Side-chain substitutions in a minibinder against a DUF7716 domain

An acidic surface poses a chemical problem for a binder: carboxylates are costly to remove from water without a charged or hydrogen-bonding partner, while nearby nonpolar groups need a close fit. The site on this DUF7716 domain-containing protein from Pseudonocardiaceae combined both, with acidic loops and helices beside hydrophobic strand residues. All structures and binding effects described here were computed, not measured.

Target sequence: MTGTDEARPWLTTWGEVLGALPSLRRSDMVCFGSGPSSPGDGCLVADSADLDEDEDVPPEAAERDWNTALLKEEIEDILGNLRQQIGDPSTELTLRAIAYFVDHDAFLTVG

Starting sequence of the 76-residue helical minibinder: MSEDERRRRAIVIMLIVLATKRMKKRRGLPFTKDTIRFLKRNITDEDIEAYAKWKGNGYKSLEKLEAILDNILARL

Predicted structure:
């Protein structure tokens, strides 16, 4: 099932999200508790346009203490930067780059 | 809603998420729902454009991100 066709919020894993990334909506955000270390790590895809006036993440994320998020665009930028450094990065390295960005608000430098 | 407006709303959410993260780190407390509502009403086009520019410049200069967030937090 593609990310475009899934109802929001979409409870899923980082592996599924990375595979569906081109199909995510421009307003989609990926909510999580801490930066991913494994493709099996959980996350929640929410449409930011669906949030109520007093929400930063949807209730489904908040109840899991998943109060961190990245926009689709930011994930794409992280991947684009990583691919300029390494032409075909592994899933493990890709997740490291995402987690690094979450922790440092900066791109991971490889090598 | 237009794609531009969807993107701007998404940026507002990210600014709130980042501001919450900094306040939580500094004081150990997350924002209340009232604070989130206030920020959604008081984050300006200038804040959004500054964030978009920071992203467009390749996420360079963490000092520029911090200045954006400090300006937002100063309104609380």
């Amino acid at each position: 099932m593609t990310g475009t066709d899934e109802a929001r919020p979409w409870l899923t894993t980082w592996g599924e999200v990375l595979g569906a990334l081109p199909s995510l909506r421009r307003s989609d955000m990926v909510c999580f508790g801490s930066g991913p270390s494994s493709p099996g790590d959980g996350c929640l895809v929410a449409d930011s346009a669906d949030l109520d006036e007093d929400e930063d993440v949807p209730p489904e994320a908040a109840e899991r203490d998943w109060n961190t998020a990245l926009l689709k665009e930011e994930i794409e930028d992280i991947l684009g930067n990583l691919r300029q450094q390494i032409g075909d990065p592994s899933t493990e390295l890709t997740l490291r780059a995402i987690a690094y960005f979450v922790d440092h608000d900066a791109f991971l430098t490889v090598g | 809603m237009s794609e531009d407006e969807r993107r701007r709303r998404a940026i507002v959410i990210m600014l709130i998420v980042l501001a919450t993260k900094r306040m939580k780190k500094r004081r150990g407390l997350p924002f209340t729902k009232d604070t989130i509502r206030f920020l959604k009403r008081n984050i300006t086009d200038e804040d959004i454009e500054a964030y978009a520019k920071w992203k467009g410049n390749g996420y360079k200069s963490l000092e520029k991100l911090e200045a954006i967030l400090d300006n937002i937090l100063a309104r609380l």

Substitutions were made in the binder, and each design was compared with the reference, the best design up to that point.

The first design combined M to N at position 14 with L to G at position 62. M14 had packed against target A69, L70, L71 and E74, while L62 had grazed target H104 and D105. The pair was predicted to weaken binding. N14 kept L71 and hydrogen-bonded to E74, and G62 made no steady contact. Lost nonpolar packing was a plausible cause, although neither substitution could be blamed individually.

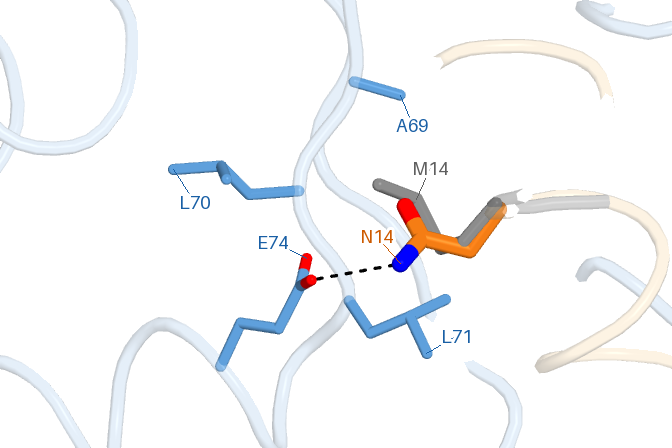
M to N at position 14 near target A69, L70, L71 and E74, with the old side chain gray, the new one orange and target residues blue. Here and below, any dashes link polar atoms that lie close in one sampled model; a bond that most other predictions lack is treated as absent in the text.

Another design paired I to H at position 16 with K to E at position 33. I16 had brushed target D56, and K33 had rested on target D54. This design came out far behind in the prediction. H16 packed on D56, but E33 placed a negative charge beside D54. Repulsion probably contributed, though the histidine's share was unknown.

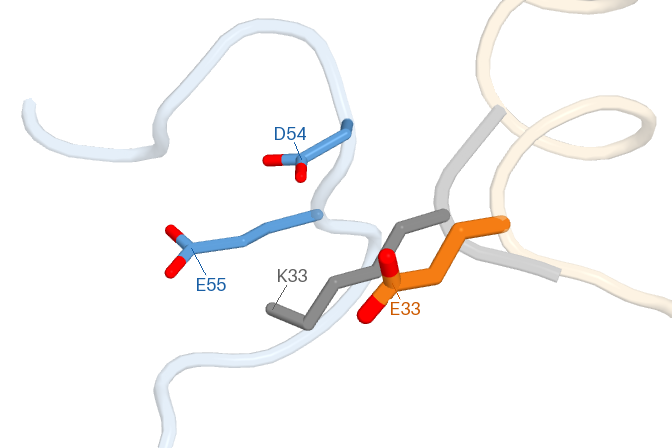
K to E at position 33, with target D54 and E55.

L to F at position 62 replaced the leucine lying at the edge of target H104 and D105. Predicted binding diminished. F62 packed on D105, while binder K55 lost its salt bridge to target E74. The bulky ring may have fitted poorly despite the added contact.

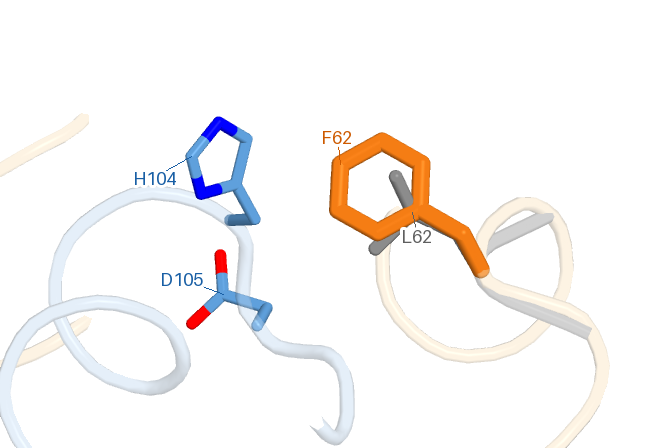
L to F at position 62, with target H104 and D105.

L to P at position 65 altered a fourth-helix residue that packed on target D105. The design fell behind in the prediction. P65 had no steady target contact, although binder K21 and W54 now engaged D105. Proline lacks a backbone amide hydrogen and may also have distorted the helix.

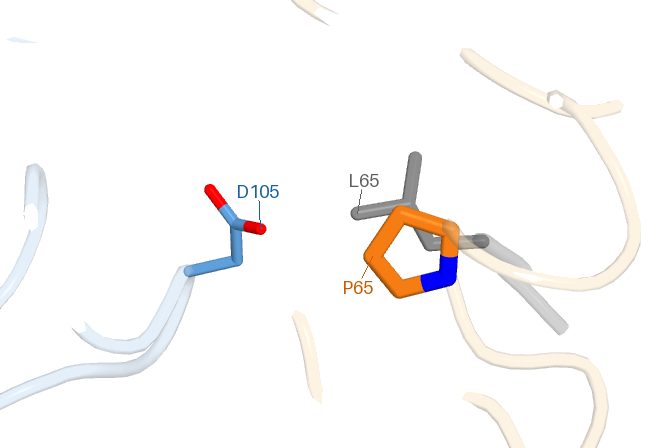
L to P at position 65, with target D105.

Y to I at position 59 changed a loop residue that packed against target E74, D77, F101 and F107 and hydrogen-bonded to D77. Binding was predicted to weaken greatly. I59 made no lasting contact, and the binder shifted. A short, branched side chain apparently could replace neither the ring nor its hydroxyl.

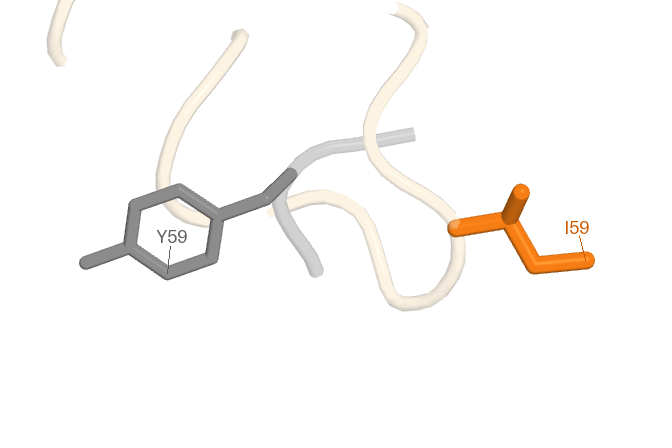
Y to I at position 59, with the old binder laid onto the new pose and no target residue close enough to draw.

R to N at position 7 removed an arginine that formed a salt bridge with target E73 but sat near the like charge of target R26. The prediction was essentially unchanged, and the reference was retained. N7 only grazed R26. Losing an attraction and a repulsion together may have balanced out.

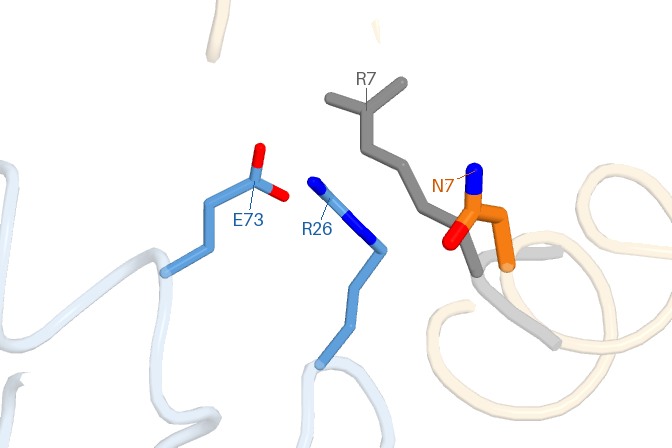
R to N at position 7, with target R26 and E73.

In the third helix, Y to N at position 51 replaced a tyrosine hydrogen-bonded to target E74. This was predicted to diminish binding sharply. N51 had no steady target contact, and binder M14 came away from target A69 and L70. Asparagine was probably too short to reach E74 or support the neighboring packing.

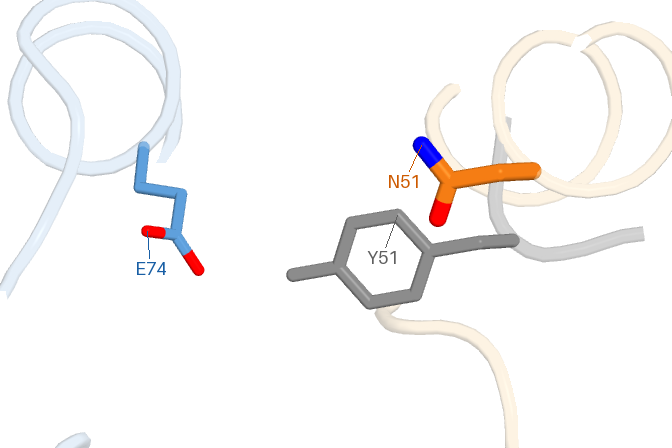
Y to N at position 51, with target E74.

G to Y at position 58 added a ring where the loop had only skimmed target F107. The design came out far behind in the prediction. Y58 barely reached target Q84, binder Y59 lost its hydrogen bond to target D77, and binder K55 traded salt bridges with target E73 and E74 for one with D77. The loop may have needed glycine's small size or backbone freedom to position Y59.

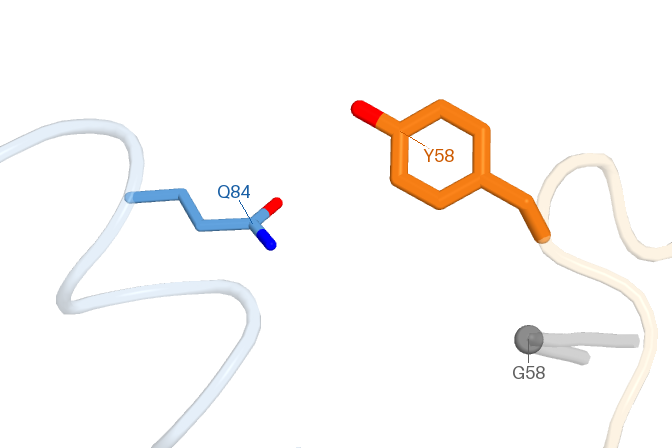
G to Y at position 58 near target Q84, with the old binder laid onto the new pose.

Y to R at position 59 put a positive charge in place of the tyrosine contacting target E74, D77, F101 and F107. A large loss of binding was predicted. R59 formed a salt bridge with D77 and packed on both phenylalanines, but no longer on E74. Charge pairing seemed unable to make up for the shape of the aromatic ring.

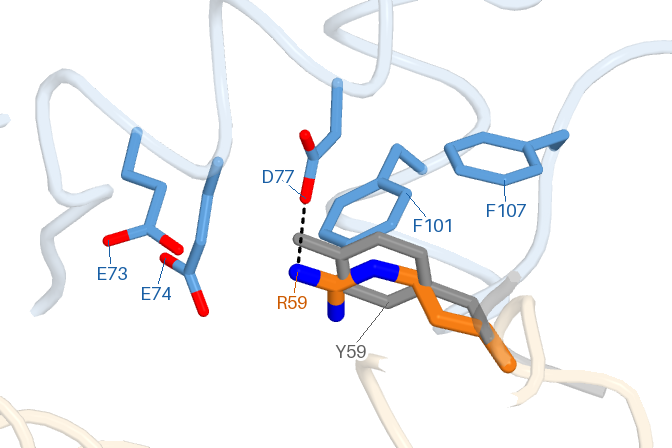
Y to R at position 59, with target E73, E74, D77, F101 and F107.

Y to Q at position 51 exchanged the hydrogen-bond partner of target E74 for an amide longer than asparagine. Binding was predicted to weaken severely. The complex could not be modelled with confidence, so new contacts were unknown. The results with both amides suggested that tyrosine's reach or ring packing mattered beyond its polarity.

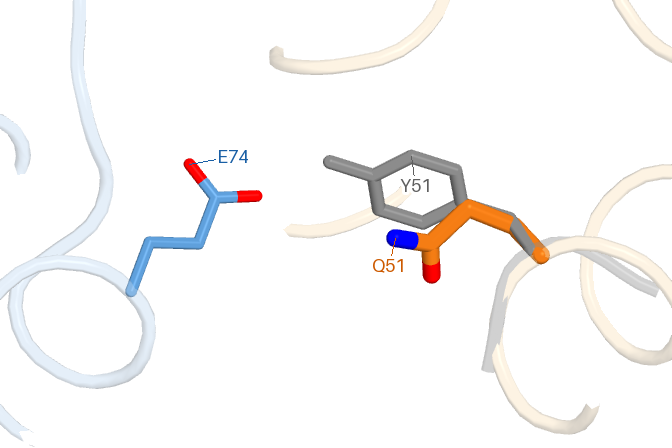
Y to Q at position 51 near target E74, with the variant laid onto the earlier design's pose.

W to N at position 54 replaced a tryptophan that made only slight contact with target D105. The prediction placed this design far behind. N54 had no steady contact, the pose shifted, and binder M14 left target A69 and L70. Tryptophan's marginal contact did not explain so large an effect; it may have supported the binder's own fold.

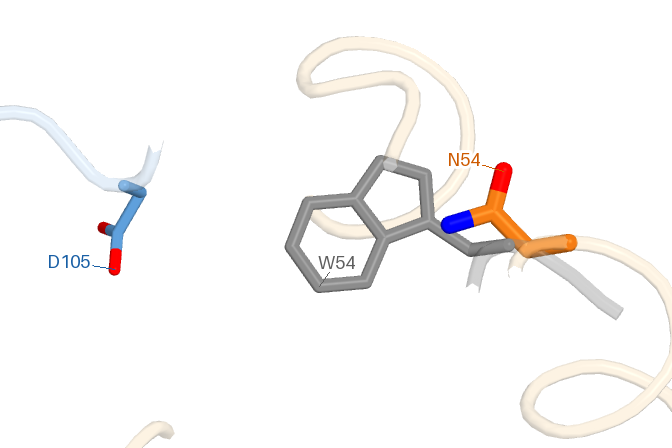
W to N at position 54, with target D105.

A to F at position 10 was combined with R to T at position 37. A10 had packed on target L71, and R37 had formed salt bridges with target E53 and D54. Together they were predicted to diminish binding greatly. No reliable pose emerged. Crowding near L71, lost charge pairing, or both could have been responsible.

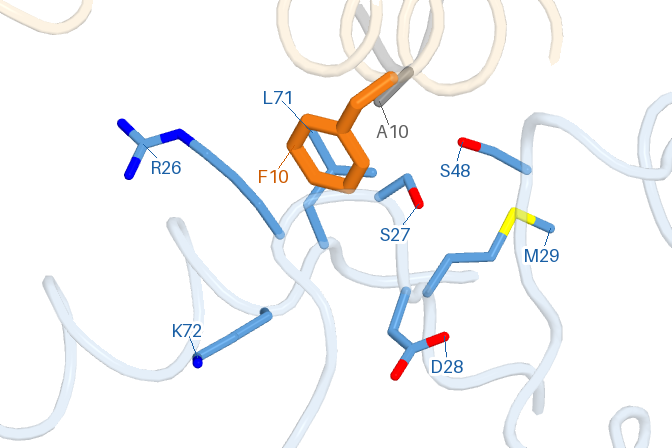
A to F at position 10 among target residues including S27, M29 and L71, with the variant laid onto the earlier design's pose.

I to V at position 36 was combined with L to I at position 62. I36 had packed along target D54, E55 and D56, and L62 had lightly touched target H104 and D105. The design came out ahead in the prediction and became the reference, carrying both substitutions forward. V36 kept the same partners, and I62 packed on D105. Since F62 had also reached D105, a better fit of these compact side chains was likelier than that contact alone to explain the gain, which could not be assigned to either.

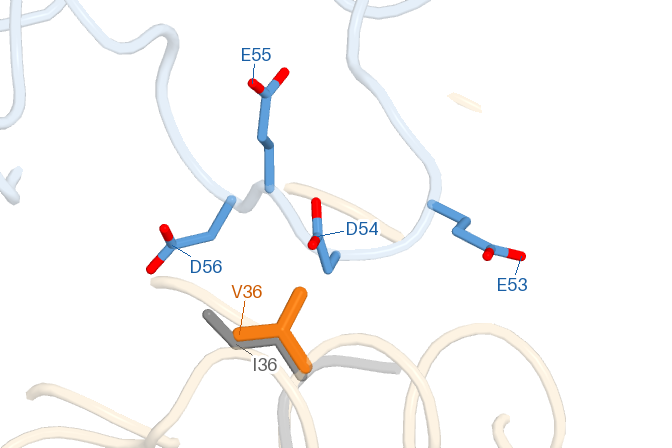
I to V at position 36, with target E53, D54, E55 and D56.

G to A at position 56 added a methyl group to a third-helix residue with no steady target contact. Predicted binding stayed about level, so the substitution was not kept. A56 likewise stayed clear of the target, and alanine's greater helix propensity brought no evident benefit.

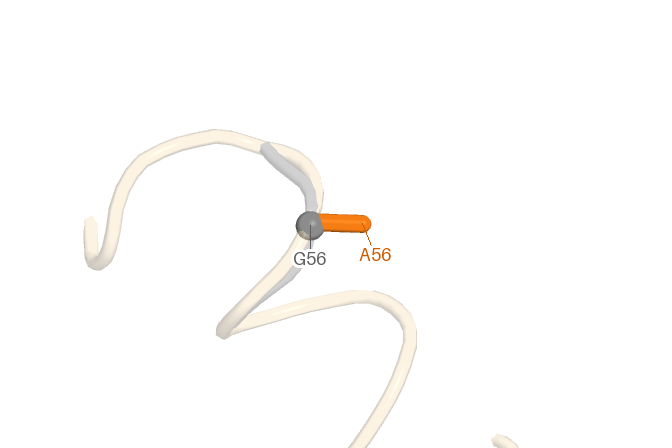
G to A at position 56, with no target residue close enough to draw.

I to M at position 13 changed a first-helix residue packed on target M29 and L51. It was predicted to weaken binding substantially. M13 kept L51 but exchanged M29 for target S48 and D56, while binder R37 lost its salt bridge to target E53. The longer chain may have intruded on the acidic loop.

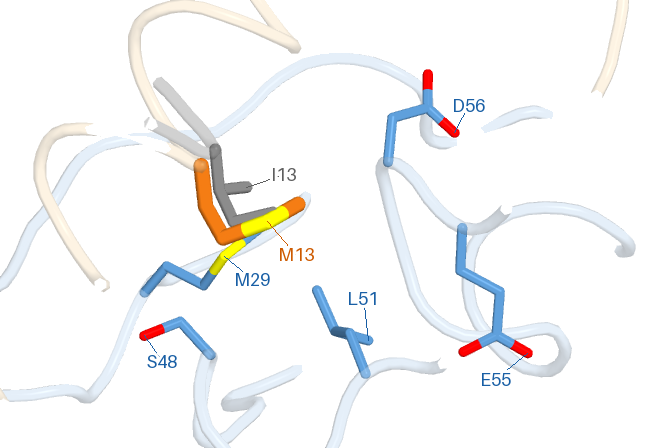
I to M at position 13, with target M29, S48, L51, E55 and D56.

I to A at position 13 was paired with K to R at position 55. I13 had rested on target M29 and L51, and K55 had formed salt bridges with target E73 and E74. The design came out about even in the prediction, and neither substitution was retained. A13 barely reached its neighbors, while R55 kept the E73 bridge and packed on E74. Position 13 perhaps tolerated shortening better than lengthening, although R55 could have masked a cost.

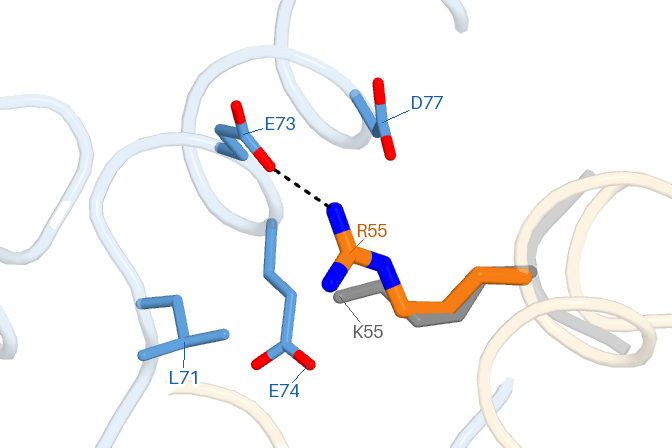
K to R at position 55, with target L71, E73, E74 and D77.

Y to M at position 59 placed a flexible nonpolar chain where tyrosine had met target E74, D77, F101 and F107. Predicted binding fell steeply, and the model gave no trustworthy arrangement of the complex. Like isoleucine and arginine, methionine lacked the combination of ring and hydroxyl that this site appeared to favor.

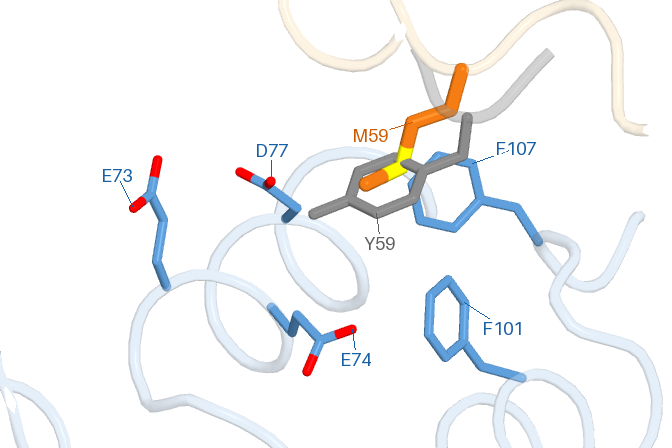
Y to M at position 59, with target E73, E74, D77, F101 and F107.

K to L at position 24 removed a charge from a first-helix residue that had no steady target contact. The substitution was predicted to boost binding and was kept. L24 also made no steady contact, but the pose shifted: binder R8 took over from R7 in pairing with target E73, and binder I11 packed on target R26 and S27. The effect was presumably indirect, perhaps through the binder's helix packing.

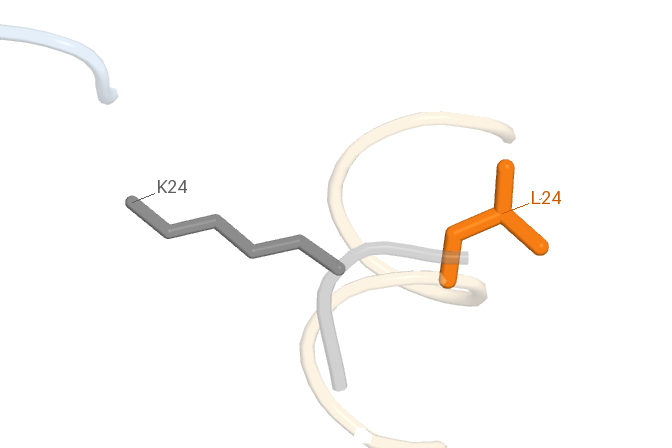
K to L at position 24, with the old binder laid onto the new pose and no target residue close enough to draw.

This design was the best overall, carrying K to L at position 24, I to V at position 36 and L to I at position 62. It came out far ahead of the start in the prediction, with a confidently modelled interface.

Final sequence: MSEDERRRRAIVIMLIVLATKRMLKRRGLPFTKDTVRFLKRNITDEDIEAYAKWKGNGYKSIEKLEAILDNILARL

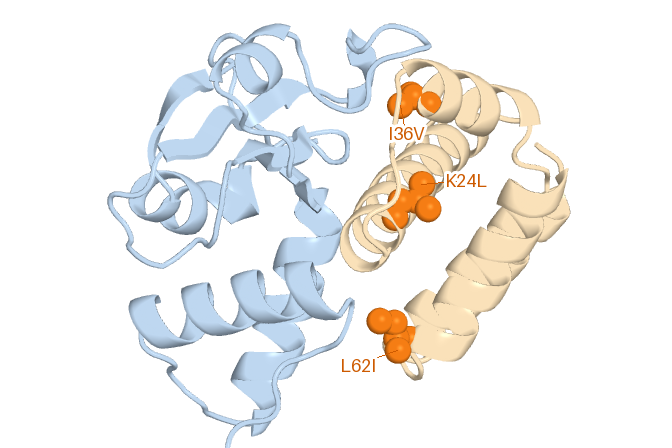
The final complex, with the target pale blue, the binder pale orange and the side chains that differ from the start as orange spheres.

Overall, the predictions favored a nonpolar helix face flanked by positive charges. In the final pose, binder L15 and L18 covered the target's A69 to L71 strand, and binder M14 had moved to target L51. Binder K33, V36, R37, K40 and R41 lined the target's acidic D52 to D56 loop. Binder R8, R22 and K55 paired with the acidic group of target E73, E74 and D77, while binder I62 and L65 packed on target D105. Many of these roles rested on the modelled structure alone.

The clearest predicted preference was for tyrosine at binder position 59, against target F101 and F107 and hydrogen-bonded to D77. The predictions also favored Y51, W54 and G58, tested before the final pose arose, along with leucine at 24 and the pairing of V36 with I62. They disfavored methionine at 13, phenylalanine at 62, proline at 65 and, less certainly, an acidic side chain facing the target's acidic loop.